# Designing a nanobody against an AlpA family transcriptional regulator

The target was an AlpA family transcriptional regulator from Micromonosporaceae, possibly a single domain of it.

Target sequence: MGLASAGMNNVVLVGAAEIRSWLRVSRQRAYQLISRDDFPEPYQVLRMGKVWDLAEVERWMRVHRPNDAGRVKP

Starting nanobody, numbered sequentially along the chain: DVQLQESGGGLVQAGGSLRLSCAASGSTSDVYSMGWWRQAPGKEREFVARIPDPDRTLLADSVKGRFTISIDSAENTLALQMNRLKPEDTAVYYCFAAGIRTYWGQGTQVTVSS

The predicted pose of the binder on its target:
């Protein structure tokens, strides 16, 4: 849950595959980026992996990967 | 569910110190990491510090050597000791607790005057 989105019913969740597709990088490189200390905290951890709030990932991409941020979509 | 309550924010002169606290209550047995993010006016949120497991701490480069993060097990609270504060440390500081789900506090304002 992002700081502005607390308690909202409209959270859109995304996983590593979605993030990788927007970054257009290898699976290994995507894992490195997602593992950075400054990458958003996960919304939830499932057995299948971590999921993030789309809004938080988009915010991160605007700052760190601005050329890729326009590809972020539900 | 986990409830987080931050405290300890306020106004301080540059060079001064503040100690933030974050009290965790509720279903805390699955929490594996706690920490702090901050957001300055007009800026995106910024990682500050985290305890990813009981034996390690991680701090953002911008605060290393000035900030210390710890857990007080007797009080069940997370603390952020902030020393040698600078005007650029002015922000709302948010506590988080990461477990099956990530929970956030409401934030506490820190203002550092020059």
């Amino acid at each position: 849950m992002g700081l502005a989105s607390a308690g909202m019913n409209n959270v859109v969740l995304v996983g590593a595959a979605e993030i990788r597709s927007w970054l257009r990088v290898s699976r290994q490189r995507a894992y490195q980026l997602i593992s950075r200390d400054d990458f958003p905290e996960p919304y939830q951890v499932l057995r299948m992996g971590k999921v993030w709030d789309l809004a938080e990932v988009e915010r991160w991409m605007r700052v760190h990967r601005p050329n890729d941020a326009g590809r972020v979509k539900p | 569910d986990v409830q987080l309550q931050e405290s300890g924010g306020g106004l301080v002169q540059a060079g001064g110190s503040l100690r933030l606290s974050c009290a965790a209550s509720g279903s805390t047995s699955d929490v594996y990491s706690m920490g702090w993010w901050r957001q300055a006016p007009g800026k995106e949120r910024e990682f500050v510090a985290r305890i990813p497991d009981p034996d390690r701490t991680l701090l953002a480069d911008s605060v290393k050597g000035r900030f210390t993060i710890s857990i007080d097990s007797a009080e069940n609270t997370l603390a952020l000791q902030m020393n040698r504060l600078k005007p650029e440390d002015t922000a709302v500081y948010y506590c988080f607790a990461a477990g099956i789900r990530t929970y956030w506090g409401q934030g506490t304002q820190v203002t550092v005057s020059s």

Every structure and binding outcome described here was computed, and none was measured.

## Step 1: V31F

The V31F variant was predicted to bind about as well as the starting design, which remained the incumbent, or best design so far. The mutation put an aromatic ring in place of a small branched side chain in CDR1. Neither nanobody could be placed reliably on the target, so there were no contacts to compare.

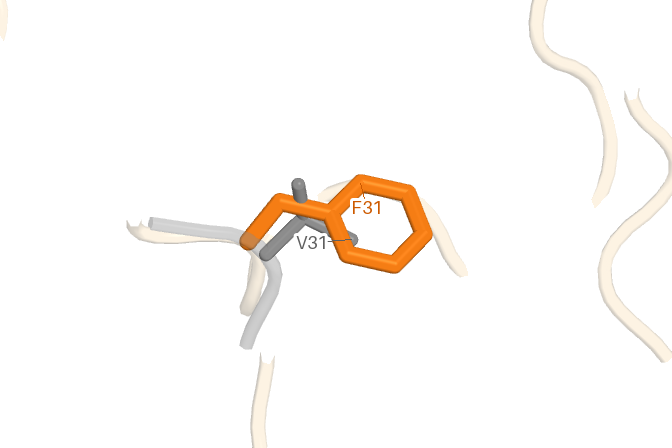
V31F, with no target residue near enough to draw; close-ups show old side chains in gray, new ones in orange and target residues in blue. Each close-up shows one of several predicted models, with close polar atoms joined by dashes; the text follows the consensus of the predictions, so the two can differ.

## Step 2: I100P + T102K

I100P + T102K was predicted to impair binding and was discarded. The pair stiffened CDR3 with a proline and added a positive charge nearby. The binding position was uncertain both before and after, and neither mutation could be blamed individually.

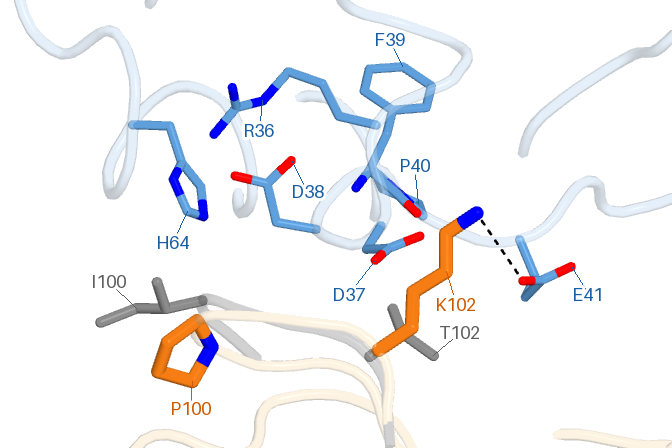
I100P + T102K near target residues R36 to E41 and H64, with the earlier binder overlaid on the variant's pose.

## Step 3: F96R

F96R was expected to weaken the complex, and the starting design was kept. An aromatic residue at the base of CDR3 became flexible and charged. That may have cost a useful packing surface, but without a dependable model of either complex the cause remained open.

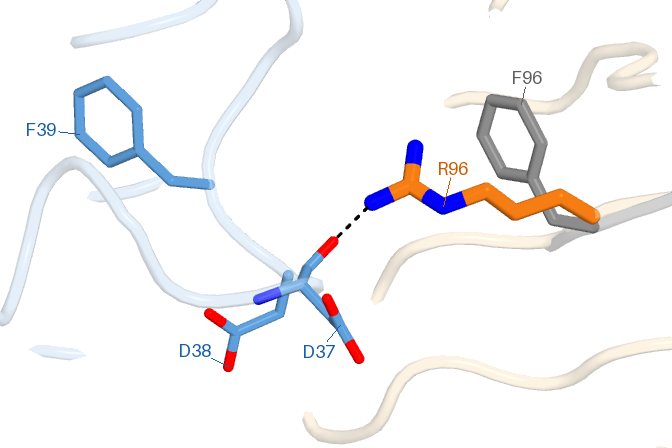
F96R near target D37, D38 and F39, with the earlier binder overlaid on the variant's pose.

## Step 4: S33A + L58I

S33A + L58I was a predicted improvement and became the incumbent. For the first time, the nanobody took up a well-defined position on the target. A33, in CDR1, made no persistent contact, while I58, in CDR2, rested against target D37. Removing a hydroxyl at one site or moving a side-chain branch at the other may have settled the binding surface, but their contributions were not separated.

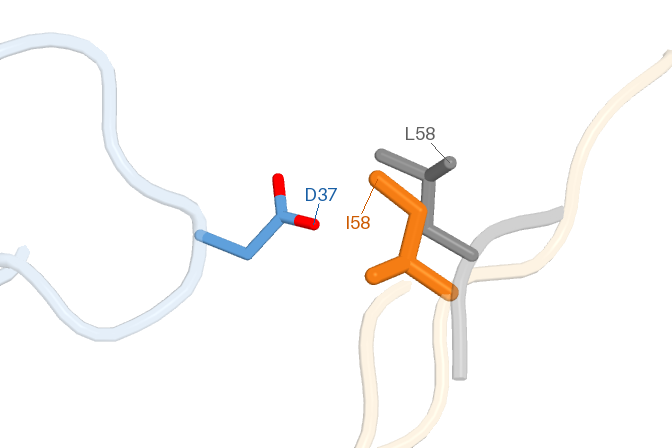
L58I beside target D37.

## Step 5: R50Y + I100L

The R50Y + I100L variant was expected to bind much less avidly than the incumbent and was rejected. Binder R50, in CDR2, had formed a hydrogen bond to the backbone of target D37 and a salt bridge with target E41. Binder I100, in CDR3, had made a backbone-to-backbone hydrogen bond with target V45.

The variant had no reliable pose. Leucine could in principle preserve a backbone bond, whereas tyrosine could not supply a positive charge to this acidic loop. Loss of the arginine was therefore a plausible cause, although it was not tested alone.

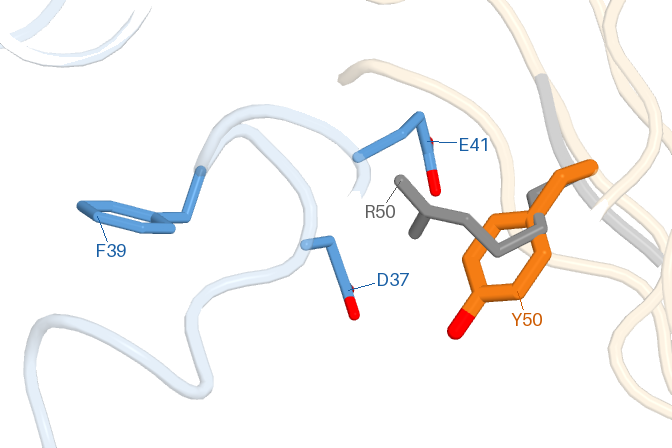
R50Y on the incumbent's pose, near target D37, F39 and E41.

## Step 6: I100P

Set against the incumbent, the I100P variant was predicted to bind about the same, so it was not adopted. P100 kept the backbone hydrogen bond with target V45, and the binder's framework residue R45 gained contact with target E56. Proline has no amide hydrogen, which suggested that position 100 bonded through its carbonyl oxygen and did not need the isoleucine side chain.

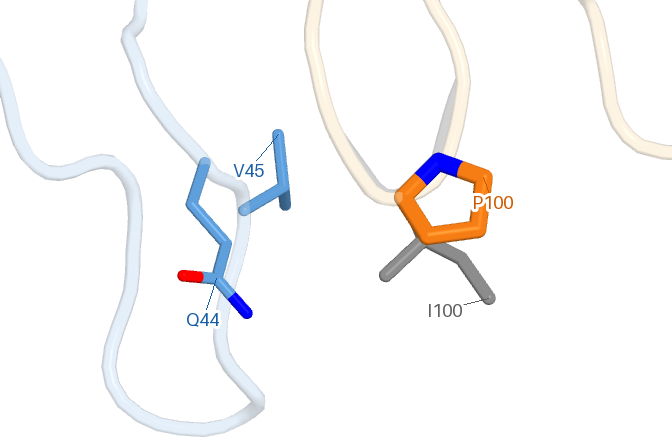
I100P beside target Q44 and V45.

## Step 7: Y32D + D55G + I100P

Y32D + D55G + I100P was predicted to impair binding severely and was dropped. In the incumbent, Y32 of CDR1 had only grazed target P42 and V45, D55 of CDR2 had no lasting contact, and I100 had bonded to the target's backbone. The variant could not be positioned with confidence. Since I100P alone had been tolerated, suspicion fell on the other mutations or on the combination.

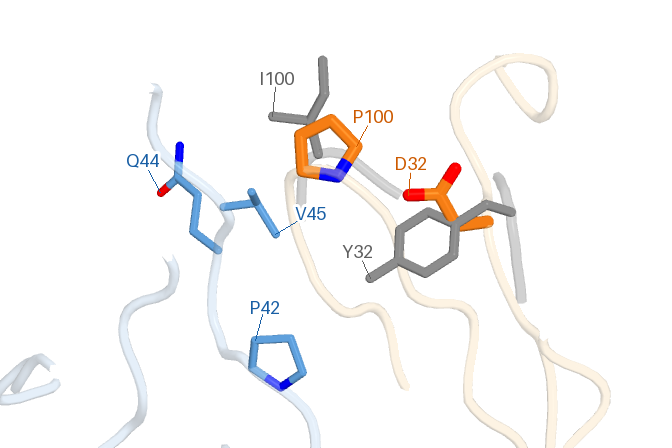
Y32D and I100P on the incumbent's pose, near target P42, Q44 and V45.

## Step 8: Y32D

Y32D alone was expected to weaken the complex greatly, and the incumbent stood. The defined pose disappeared again, so this mutation could have accounted for the previous result. The tyrosine's light contact with target P42 and V45 hardly explained so large an effect. In this background, its ring may have supported the binding loops or sheltered the edge of the interface.

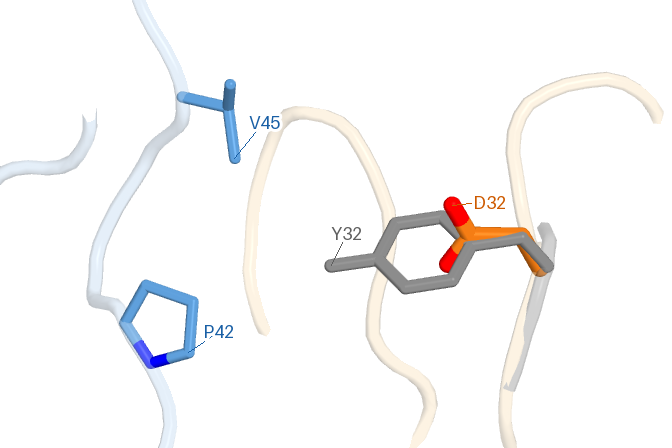
Y32D on the incumbent's pose, near target P42 and V45.

## Step 9: T102L

T102L was a predicted impairment, and a large one, so it was set aside. T102, in CDR3, had hydrogen-bonded to the backbone of target P42 and paired its own backbone with that of target Y43, a strand residue. Leucine lacks threonine's hydroxyl, and the variant had no dependable pose. At this stage, the interface may have relied on that hydroxyl to hold CDR3 against the target.

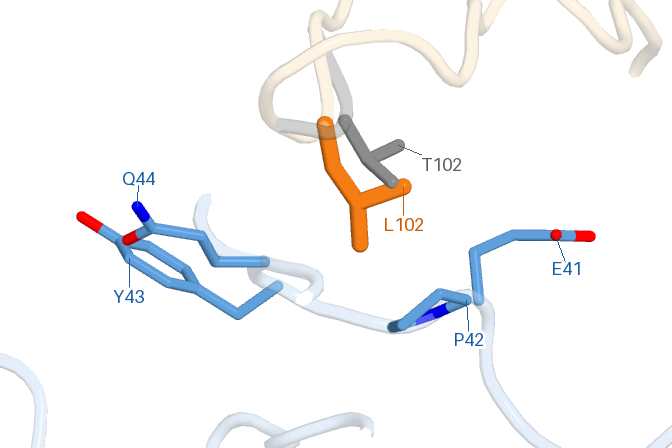
T102L on the incumbent's pose, near target E41, P42, Y43 and Q44.

## Step 10: Y32M

The Y32M variant was expected to bind far less avidly than the incumbent and was not kept. Methionine is uncharged and hydrophobic, yet it too left the pose unresolved when it replaced the tyrosine beside target P42 and V45. Aspartate's charge was thus unlikely to be the whole explanation for step 8. This incumbent seemed to depend on the tyrosine itself.

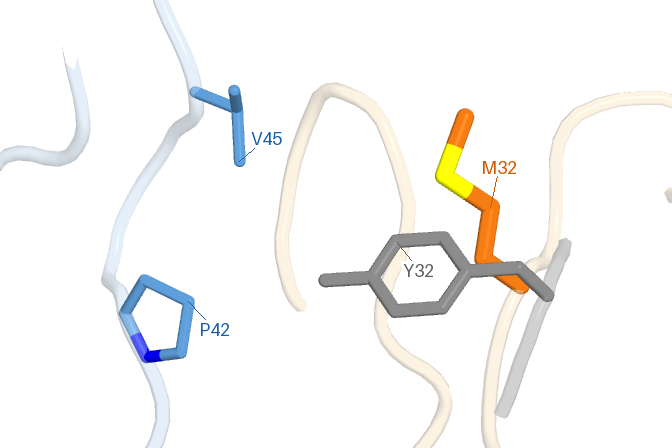
Y32M on the incumbent's pose, near target P42 and V45.

## Step 11: F96Y + I100F + T102P

Compared with the incumbent, the F96Y + I100F + T102P variant was predicted to bind much more weakly and was rejected. All the mutations fell on CDR3 contacts: F96 had lain against target E41, I100 had bonded to target V45, and T102 to target P42 and Y43. No credible pose remained. Proline at 102 removed both the hydroxyl and the backbone amide hydrogen, which could have disrupted pairing with the strand, but the aromatic substitutions may also have contributed.

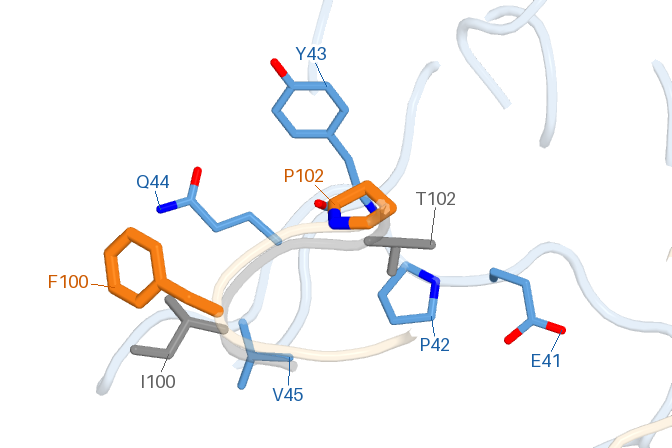
I100F and T102P on the incumbent's pose, near target E41 to V45.

## Step 12: Y32D + A98R + I100P

Y32D + A98R + I100P was predicted to improve binding, and all three mutations passed into the new incumbent. D32 gave up the tyrosine's marginal contacts, and P100 retained the backbone bond with target V45. In CDR3, where A98 had made no stable contact, R98 reached target P42, although it also came near the like charge of target K50.

The set differed from that of step 7 only in carrying A98R instead of D55G. The long arginine may have taken over near target P42 and made the tyrosine dispensable. A98R was never tested alone, so this remained an inference.

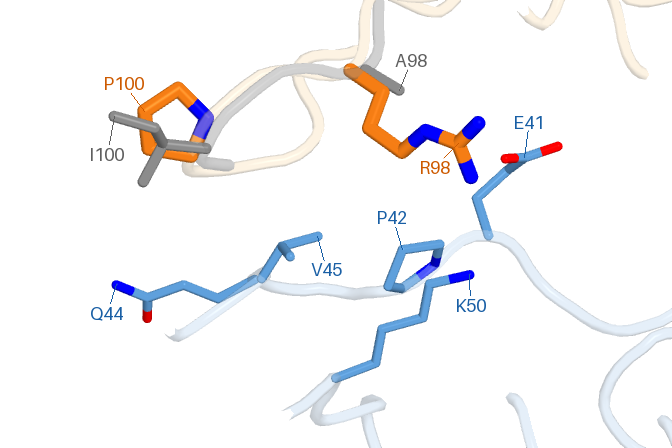
A98R and I100P near target E41, P42, Q44, V45 and K50.

## Step 13: R101W

R101W was expected to leave the strength of the complex essentially unchanged, and the arginine stayed. This CDR3 residue had hydrogen-bonded to target Y43 and leaned on target Q44. Tryptophan lost the hydrogen bond but lay against both residues. Either large side chain apparently covered this part of the strand adequately, with no need for a positive charge.

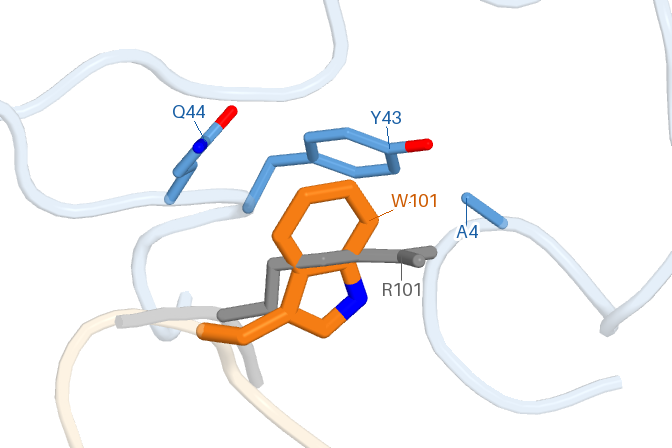
R101W near target A4, Y43 and Q44.

## Step 14: G99R

G99R was a predicted improvement and gave the next incumbent. G99, in CDR3, had brushed target V45, whereas R99 made no steady contact with the target. Around it, however, binder R98 gained contact with target V45 and was no longer close to target K50, and binder P100 met target Q44. A salt bridge between binder E44 and target R62 was lost. The benefit seemed indirect: replacing a flexible glycine may have favored a better-fitting loop shape.

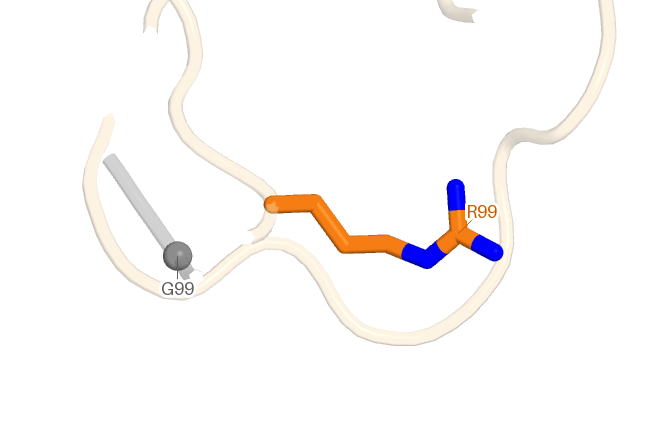
G99R, with no target residue near enough to draw.

## Step 15: R98Q

The R98Q variant was expected to bind much less avidly than the incumbent and was discarded. By now, binder R98 formed a salt bridge with target E41 as well as lying across target P42 and V45. With the shorter, neutral glutamine, the pose became uncertain. This single mutation suggested that arginine's charge, its reach or both had become central to the interface.

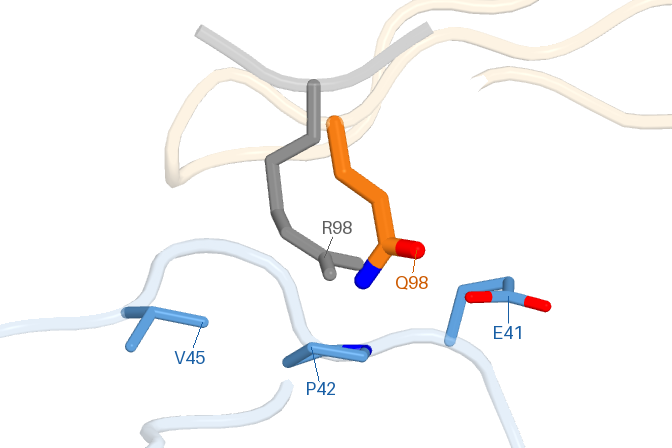
R98Q on the incumbent's pose, near target E41, P42 and V45.

## Step 16: R101G

Relative to the incumbent, the R101G variant was predicted to bind far more weakly and was not retained. Binder R101 had covered target Y43 and Q44. Glycine made a backbone hydrogen bond with Y43 instead, and the nanobody shifted. Binder R98 and P100 gained contact with target Y43, while binder F47 traded packing on target D38 for a backbone bond with target D37. Binder R50 lost its hydrogen bond and salt bridge to D37.

The new contacts evidently did not offset the losses. Given that tryptophan had been tolerated, position 101 appeared to need bulk, or a backbone less flexible than glycine's.

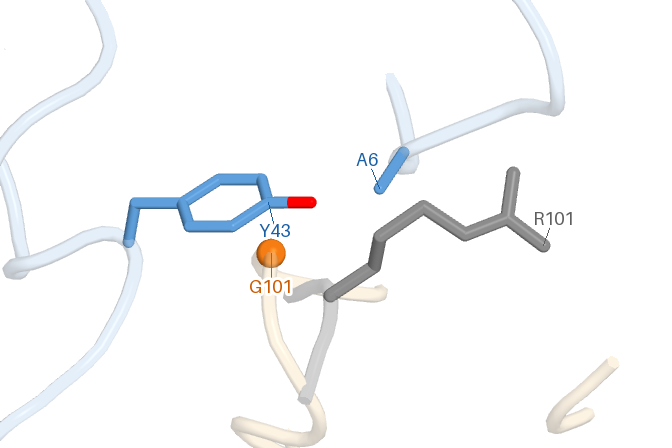
R101G near target A6 and Y43, with the earlier binder overlaid on the variant's pose.

## Step 17: T102L

T102L was predicted to improve binding and was adopted. L102 gave up threonine's hydrogen bond to the backbone of target P42, but kept the backbone pairing with target Y43 and packed against target E41 and Y43. Binder R98 now bonded to the P42 backbone and also touched target Q44, which binder R101 released.

The same mutation had been strongly disfavored in step 9, when position 98 held alanine. A reasonable inference was that R98 could now take over the threonine's polar role, freeing position 102 for hydrophobic packing.

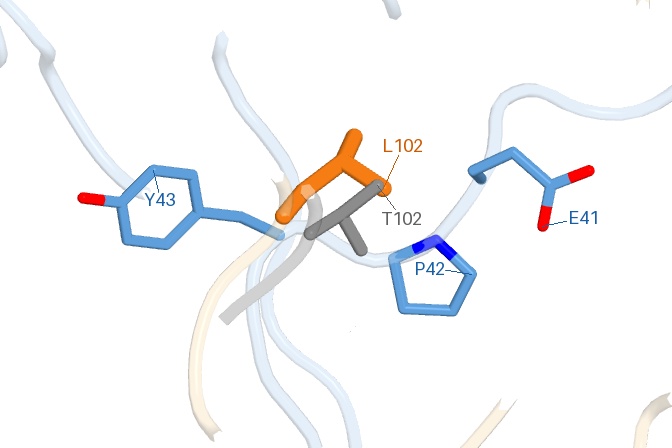
T102L beside target E41, P42 and Y43.

## The final design

The best design overall came from step 17 and carried Y32D + S33A + L58I + A98R + G99R + I100P + T102L. It was predicted to bind far better than the starting nanobody, with a confidently modelled interface.

Final sequence: DVQLQESGGGLVQAGGSLRLSCAASGSTSDVDAMGWWRQAPGKEREFVARIPDPDRTILADSVKGRFTISIDSAENTLALQMNRLKPEDTAVYYCFARRPRLYWGQGTQVTVSS

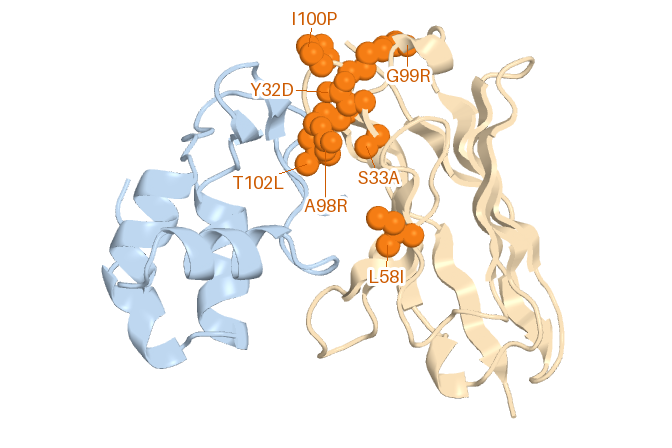
The final complex, with the target in pale blue, the binder in pale orange and the side chains that differ from the start as orange spheres.

## What the predictions favored

The predictions favored positive charge against the target's acidic loop. Binder R50 formed salt bridges with target D37 and E41, and binder R98 paired with E41 while bonding to the P42 backbone. Binder aromatics W37, F47, F96 and W104 packed around the same loop.

Along the target's Y43 to V45 strand, the models favored backbone pairing and side-chain coverage from CDR3. Position 100 accepted proline, position 101 suited a large residue such as arginine or tryptophan, and position 99 did better with arginine than glycine despite lacking direct contact. Position 102 preferred threonine in the earlier background and leucine once R98 and its accompanying mutations were present.

Unmutated framework residues completed the modelled interface. Binder E44 and R45 paired with the opposite charges of target R59 and E56 on a helix, while binder Y94 and W104 covered the target's N-terminal residues.

The predictions argued against removing the arginine at 98 or placing glycine at 101 and, less directly, against replacing R50 or putting proline at 102. They also disfavored giving up Y32 or T102 before another residue could plausibly take over near target P42.